Target, a CBS domain-containing protein from Neobacillus cucumis: MTTVQDIMSKDVKVCTLHEPVTAAAKIMRDINCGSVPVCEDKKVVGMITDRDIVLNCVADEKNCSSIHCHEIMTSEVITCSPETDAHECARMMSENQIRRIPVVQNGELVGMCAIGDLATVDIHINEAGDALSHISQSLQ

Starting binder, a 115-residue nanobody: QVQLVESGGGLVQAGGSLRLSCAASGFISNPILMAWYRQAPGKEREWVAAIIVRSGTLKYADSVKGRFTISRDNAKNTVYLQMNSLKPEDTAVYYCYVLSRRKYWGQGTQVTVSA

Modelled complex:
């Protein structure tokens, strides 16, 4: 049985509540991802996505360097634990139409599980395929 | 619905002081961050001061450092902004903001600083 702890990334790039939105955007560019956890003292308090930035900053013609992450982030974050089964993590990604899930232990961020991490495990190919198909449909 | 209500605004001469208060009309569970913003006529709304609830960390915009102090009263769930050494440039509508599971904005209170 493969758990999230077995496949997760431990070096998680995050932004803080009061950092400008451009800090999140730079992380997205630098590690090629569409979402970044927003943290305070190792606790995940939100998620900010490239869609959040486009819809709530760029579309409103706001100066993204003057807008803070807490202003546009989603405060209700889907998370999992290190003990979560990899099949369950894939199902959570599919059901919630997300590609990255923060891994939380004892209230603290300990890792990040991305859909690509699931693809490195043969036993989860079907679940990863289903998640990618579901996410692609929501983008249309 | 919970509403934030600001008070304490008004007209004051340059160099004067005002204290703004912000109270919630109901319960807001587990606040994460409390802040004040302001918007002058013809300008974008800008951040002024914030308190990160868990750590107690206080943050201020450069334009108000040393003159403004943000604080809160946990018992009353009220946030304050003490504004000293006021300048005409501080003239704006001041908005209270509370972040929890949801984002709450106040209706604003006018502060006018005359020369």
């Amino acid at each position: 049985m493969t758990t999230v702890q077995d496949i997760m990334s431990k070096d998680v790039k995050v932004c803080t509540l009061h950092e400008p939105v451009t800090a999140a955007a730079k992380i997205m560019r630098d590690i090629n991802c569409g979402s970044v956890p927003v943290c305070e003292d190792k606790k995940v308090v939100g998620m900010i996505t490239d869609r959040d930035i486009v819809l709530n900053c760029v579309a409103d013609e706001k100066n993204c360097s003057s807008i803070h992450c807490h202003e546009i982030m989603t405060s209700e974050v889907i998370t999992c634990s290190p003990e979560t089964d990899a099949h369950e993590c894939a199902r959570m990604m599919s059901e919630n139409q997300i590609r990255r899930i923060p891994v939380v232990q004892n209230g603290e961020l300990v890792g990040m599980c991305a859909i690509g991490d699931l693809a490195t495990v043969d036993i989860h190919i079907n679940e990863a395929g289903d998640a990618l198909s579901h996410i692609s449909q929501s983008l249309q | 619905q919970v509403q934030l209500v600001e008070s304490g605004g008004g007209l004051v001469q340059a160099g004067g002081s005002l204290r703004l208060s912000c109270a919630a009309s109901g319960f807001i569970s587990n606040p994460i961050l409390m802040a004040w913003y302001r918007q002058a006529p013809g300008k974008e709304r800008e951040w002024v001061a914030a308190i990160i609830v868990r750590s107690g960390t206080l943050k201020y915009a450069d334009s108000v450092k040393g003159r403004f102090t943000i604080s809160r009263d946990n018992a009353k769930n009220t946030v304050y902004l003490q504004m000293n050494s006021l300048k005409p440039e501080d003239t704006a509508v001041y908005y209270c903001y509370v972040l929890s599971r949801r984002k709450y904005w106040g209706q604003g209170t006018q502060v006018t600083v005359s020369a």

The target's site spans a helical stretch (H70, E71, I72), strand residues (E40, K43, V45) and loops carrying L17, H18, D41, H68, M73, S75 and E76. Numbering is sequential along each chain, without an antibody scheme. All structures and outcomes here are computed, not measured. Each variant is built on the incumbent, the best design so far.

## I52G

The binder's I52, in CDR2, rests against the target's E40. Does I52G weaken or strengthen the predicted grip?

It weakens it greatly, leaving no reliable binding pose. Glycine probably removes needed packing and loosens the loop.

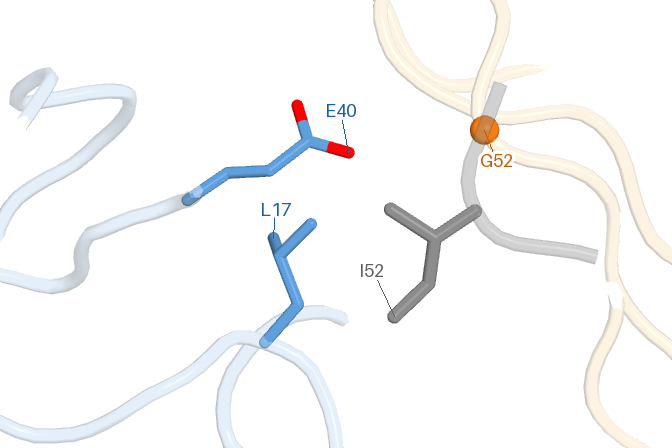
I52G near the target's L17 and E40, with the old side chain gray, the new orange and target residues blue. Only one of the repeated predictions is pictured each time, with dashes for its possible hydrogen bonds; only those that persist from model to model count as bonds in the text.

## R54I

Also in CDR2, R54 lies against the target's K43. Is R54I predicted to bind more strongly?

Yes, and it becomes the incumbent. I54 packs against the target's E40 and V45. It likely helps to replace a positive charge beside a lysine with a hydrophobic group that can reach valine.

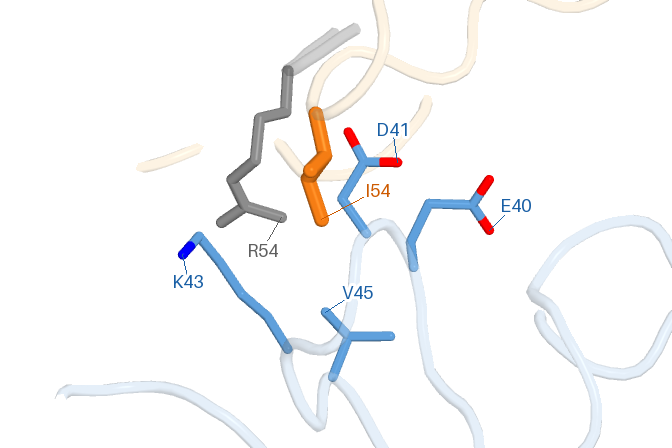
R54I with the target's E40, D41, K43 and V45.

## K59W/S100N

K59 in CDR2 touches the target's H18, while S100 in CDR3 makes a backbone hydrogen bond to the target's S75. Would K59W/S100N beat the incumbent?

Probably not; it is predicted to fall short. Both contacts survive, so they don't explain the loss, and neither change can be singled out.

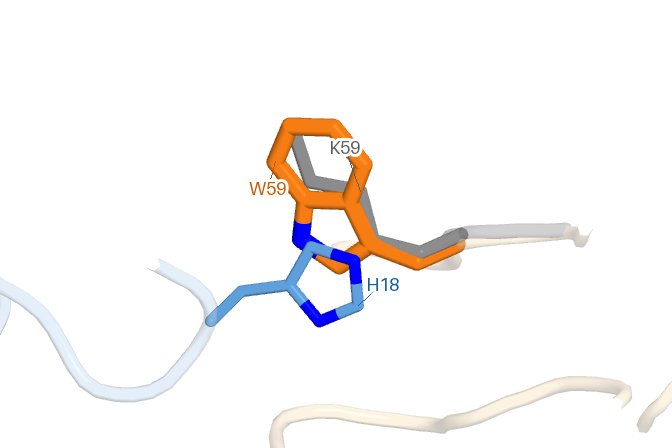
K59W beside the target's H18.

## R102N

R102 in CDR3 has no lasting contact with the target. Would a colleague be right to expect poorer binding from R102N?

Yes, the prediction is weaker. N102 makes no lasting contact either, so any effect is presumably indirect, perhaps through loop shape or charge.

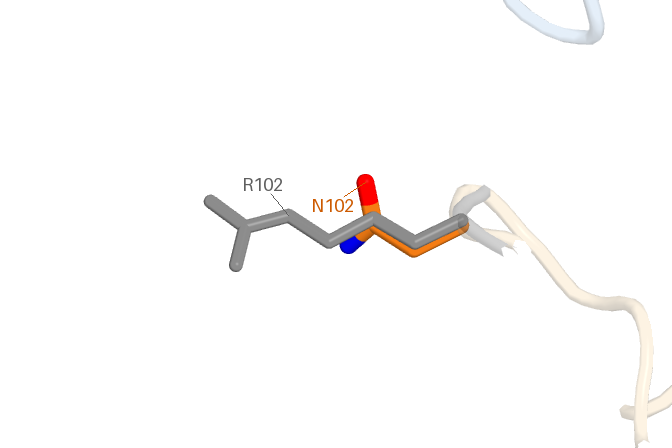
R102N, with no target residue close enough to draw.

## Y97W/L99V

In CDR3, Y97 and L99 both lean on the target's H70, and Y97 hydrogen-bonds to it. What does Y97W/L99V do to the modelled grip?

It strengthens it, and both changes stay. W97 keeps both interactions, while V99 only grazes the target's H70, M73 and S75. The binder's L33 takes over from I32 against the target's L17, and its K103 gains a hydrogen bond to the target's E71 backbone, although R101 loses its salt bridge to the target's E76. The larger ring and smaller neighbour may fit better together.

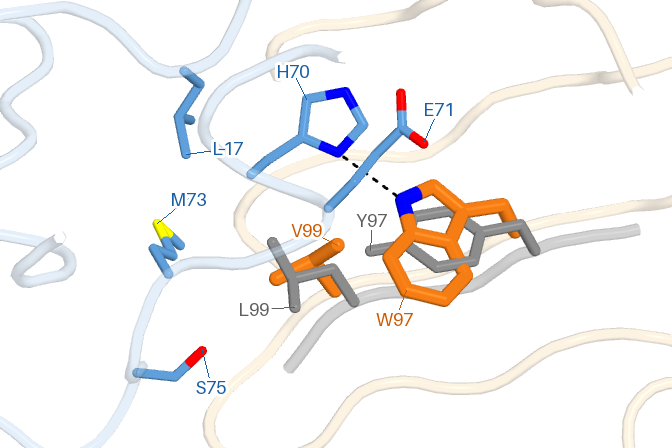
Y97W/L99V with the target's L17, H70, E71, M73 and S75.

## I52Y

The binder's I52 still sits against the target's E40. Is I52Y predicted to bind more tightly?

No, more weakly. Y52 packs on the target's L17, H18 and H70 and hydrogen-bonds to both histidines. But the binder's W97 loses its hydrogen bond to H70, L33 leaves L17, and K103 loses its bond to the E71 backbone. With these neighbours, tyrosine seems to gain contacts at their expense.

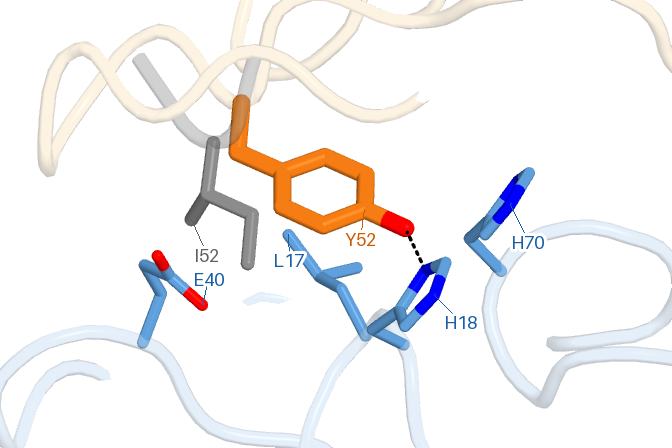
I52Y with the target's L17, H18, E40 and H70.

## L33M/I52V

L33 in CDR1 touches the target's L17 and H70, and I52 touches its E40. If built, would L33M/I52V outdo the incumbent?

Probably not; it falls far short in the prediction. V52 keeps E40, but M33 holds only H70. The binder's I32 picks up L17 and its R101 salt bridge returns, so the contacts don't readily explain so large a drop.

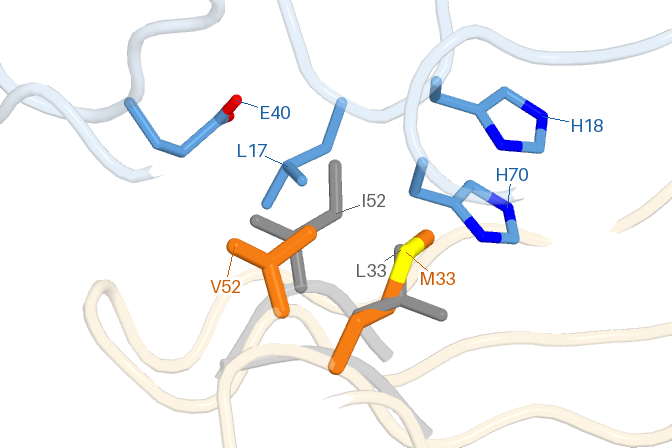
L33M/I52V with the target's L17, H18, E40 and H70.

## I32Y/R101N

I32 in CDR1 packs against the target's V45, while R101 in CDR3 just brushes its S75 and E76. Is it fair to suspect that I32Y/R101N binds more poorly?

Yes, predicted binding is far poorer, with no trustworthy pose. Tyrosine may be too bulky beside V45, or losing the charge near E76 may matter.

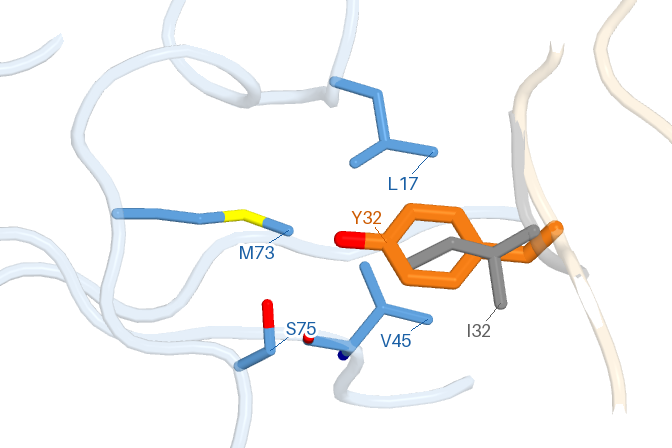
I32Y laid onto the earlier design's pose, near the target's L17, V45, M73 and S75.

## I32L/L33V

In CDR1, I32 meets the target's V45, and L33 its L17 and H70. Does I32L/L33V loosen or tighten the computed grip?

It tightens it, giving a new incumbent. Both positions keep their partners, and the binder's R101 regains its salt bridge to the target's E76. Reshaping the pair while keeping it aliphatic plausibly improves the fit.

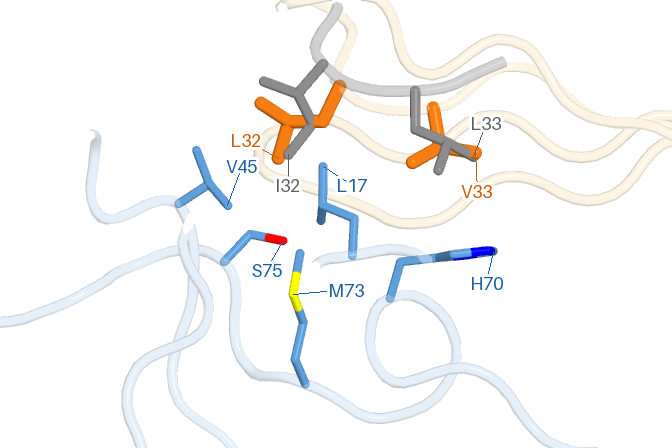
I32L/L33V with the target's L17, V45, H70, M73 and S75.

## K103Y

K103 in CDR3 hydrogen-bonds to the backbone of the target's E71 and M73 and lies against its I72. Is K103Y predicted to bind more strongly?

No, far more weakly, and no dependable pose emerges. Lysine's positive tip suits the backbone carbonyls exposed at a helix end, a role tyrosine probably cannot fill.

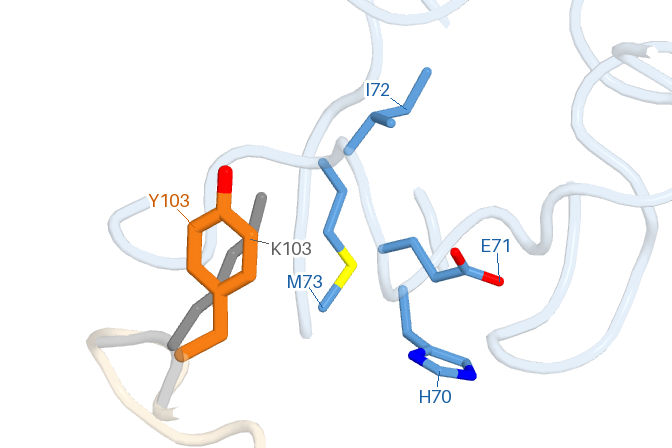
K103Y laid onto the earlier design's pose, near the target's H70 to M73.

## K103V

The same lysine, with its backbone bonds and I72 contact, now becomes valine. Would K103V beat the incumbent?

Probably not; it is predicted to trail far behind, again without a reliable pose. Since both a ring and a small side chain fail, the likely problem is losing lysine's reach and charge.

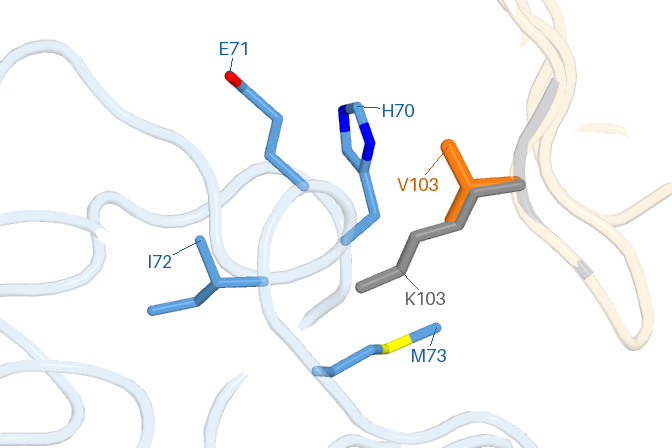
K103V laid onto the earlier design's pose, near the target's H70 to M73.

## R101L/K103F

The binder's R101 forms a salt bridge with the target's E76, and K103 holds the target's E71 and M73 backbone. Would a colleague be right that R101L/K103F binds worse?

Yes, far worse in the prediction, with no settled pose. Two positive groups vanish from an acidic patch, though losing K103 could be enough alone.

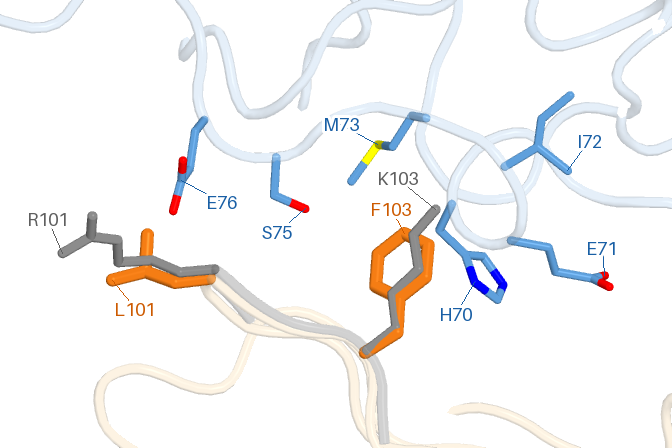
R101L/K103F laid onto the earlier design's pose, near the target's H70 to M73, S75 and E76.

## I52R/S55Y

In CDR2, I52 contacts the target's E40, and S55 skims its E40 and D41. How does I52R/S55Y affect the predicted grip?

It weakens it sharply, and no convincing pose remains. Arginine might seem to suit the nearby acids, but burying a charge or crowding the loop could be costly.

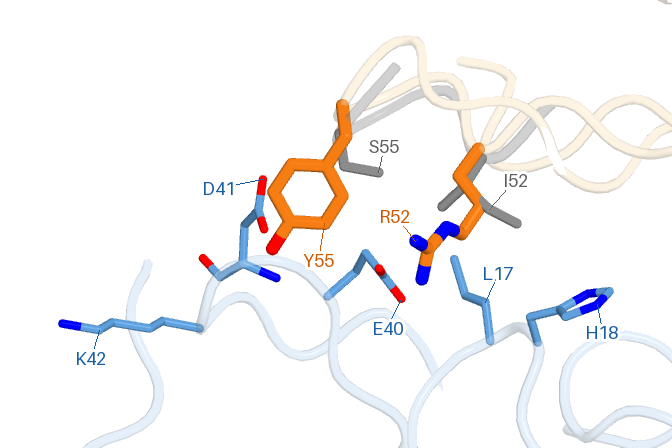
I52R/S55Y laid onto the earlier design's pose, near the target's L17, H18, E40, D41 and K42.

## R101N/K103M

R101 pairs with the target's E76, while K103 bonds to the target's backbone on either side of I72. Is R101N/K103M predicted to bind more strongly?

No, much more weakly, with no credible pose. Methionine approximates lysine's shape without its charged tip, again suggesting that the tip matters, although R101N clouds the comparison.

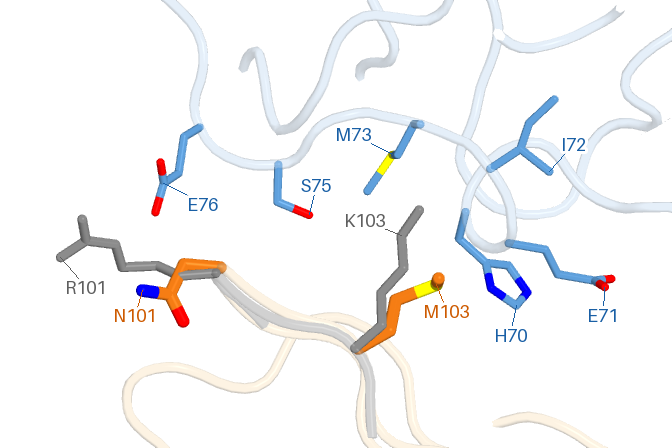
R101N/K103M laid onto the earlier design's pose, near the target's H70 to M73, S75 and E76.

## S55R/S100H

The binder's S55 hardly reaches the target's E40 and D41, and S100 makes its backbone bond to the target's S75. Would S55R/S100H overtake the incumbent?

Probably not; it is modelled to fall short. R55 gains a salt bridge to E40 and packs on D41, which the binder's I54 stops touching. H100 keeps the backbone bond. An exposed salt bridge may be worth little, or histidine may carry the cost.

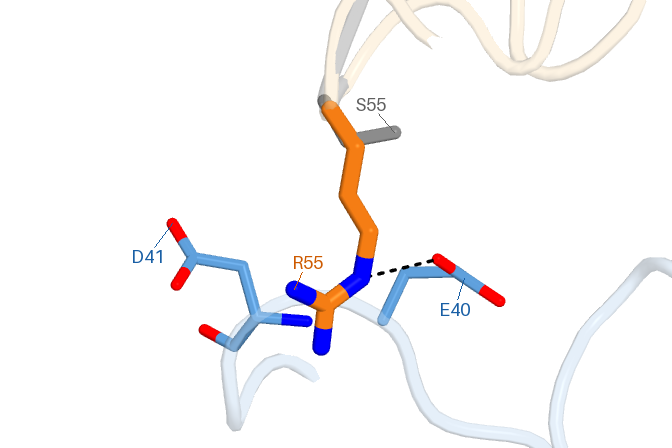
S55R with the target's E40 and D41.

## I52Y/W97F

The binder's I52 touches the target's E40, while W97 packs on the target's H70 and E71 and hydrogen-bonds to H70. Is it true, as a colleague might think, that I52Y/W97F binds more poorly?

No, it is predicted to bind more strongly and becomes the incumbent. Y52 again packs on the target's L17, H18 and H70 and bonds to both histidines. F97 keeps the packing without the hydrogen bond, while the binder's Y37 gains a bond to H70, and its S55 one to E40. The smaller ring may make room for Y52, but positions 32 and 33 have also changed since I52Y was tried alone.

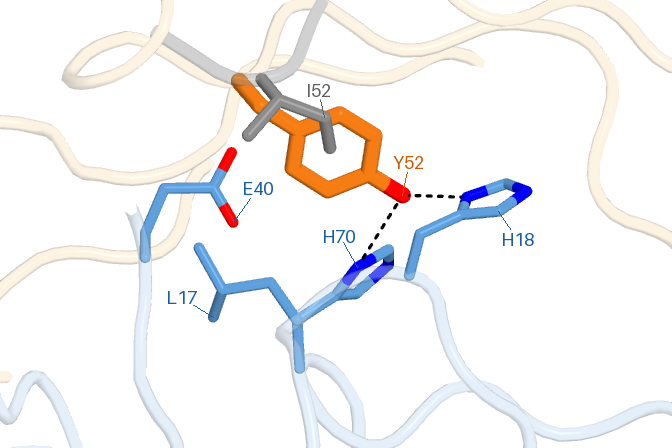
I52Y with the target's L17, H18, E40 and H70.

## What this target wants

The best design carries I32L/L33V/I52Y/R54I/Y97F/L99V and is predicted to bind far better than the start, with a confidently modelled interface: QVQLVESGGGLVQAGGSLRLSCAASGFISNPLVMAWYRQAPGKEREWVAAIYVISGTLKYADSVKGRFTISRDNAKNTVYLQMNSLKPEDTAVYYCFVVSRRKYWGQGTQVTVSA

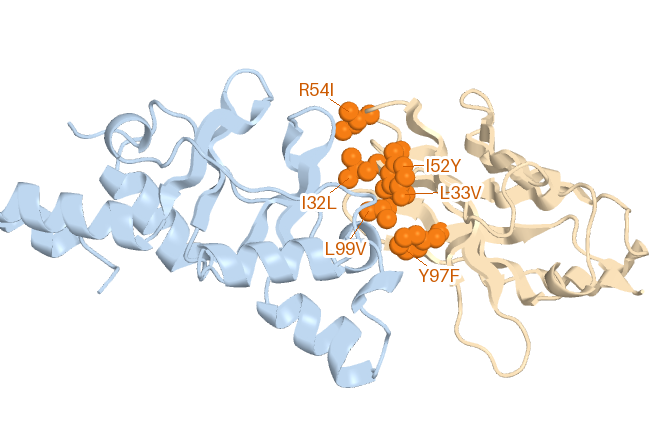
The final complex, with the target pale blue, the binder pale orange and side chains that differ from the start as orange spheres.

The predictions favor surrounding the target's H70 with the binder's V33, Y37, Y52 and F97, while W47, Y52 and K59 cover the target's H18. Tyrosine at 52 is favored only with suitable neighbours, here F97 and the reshaped CDR1. Aliphatic side chains suit binder positions 32, 33 and 54, facing the target's V45, L17 and the stems of E40 and K43.

In CDR3, the predictions favor lysine at 103 for the target's backbone, and arginine at 102 despite its lack of steady contact. Less certainly, they favor R101 opposite the target's E76 and serines at 55 and 100, which were only changed in pairs. They argue against glycine at 52, stripping positive charge from CDR3, and assuming that extra contacts mean a better binder.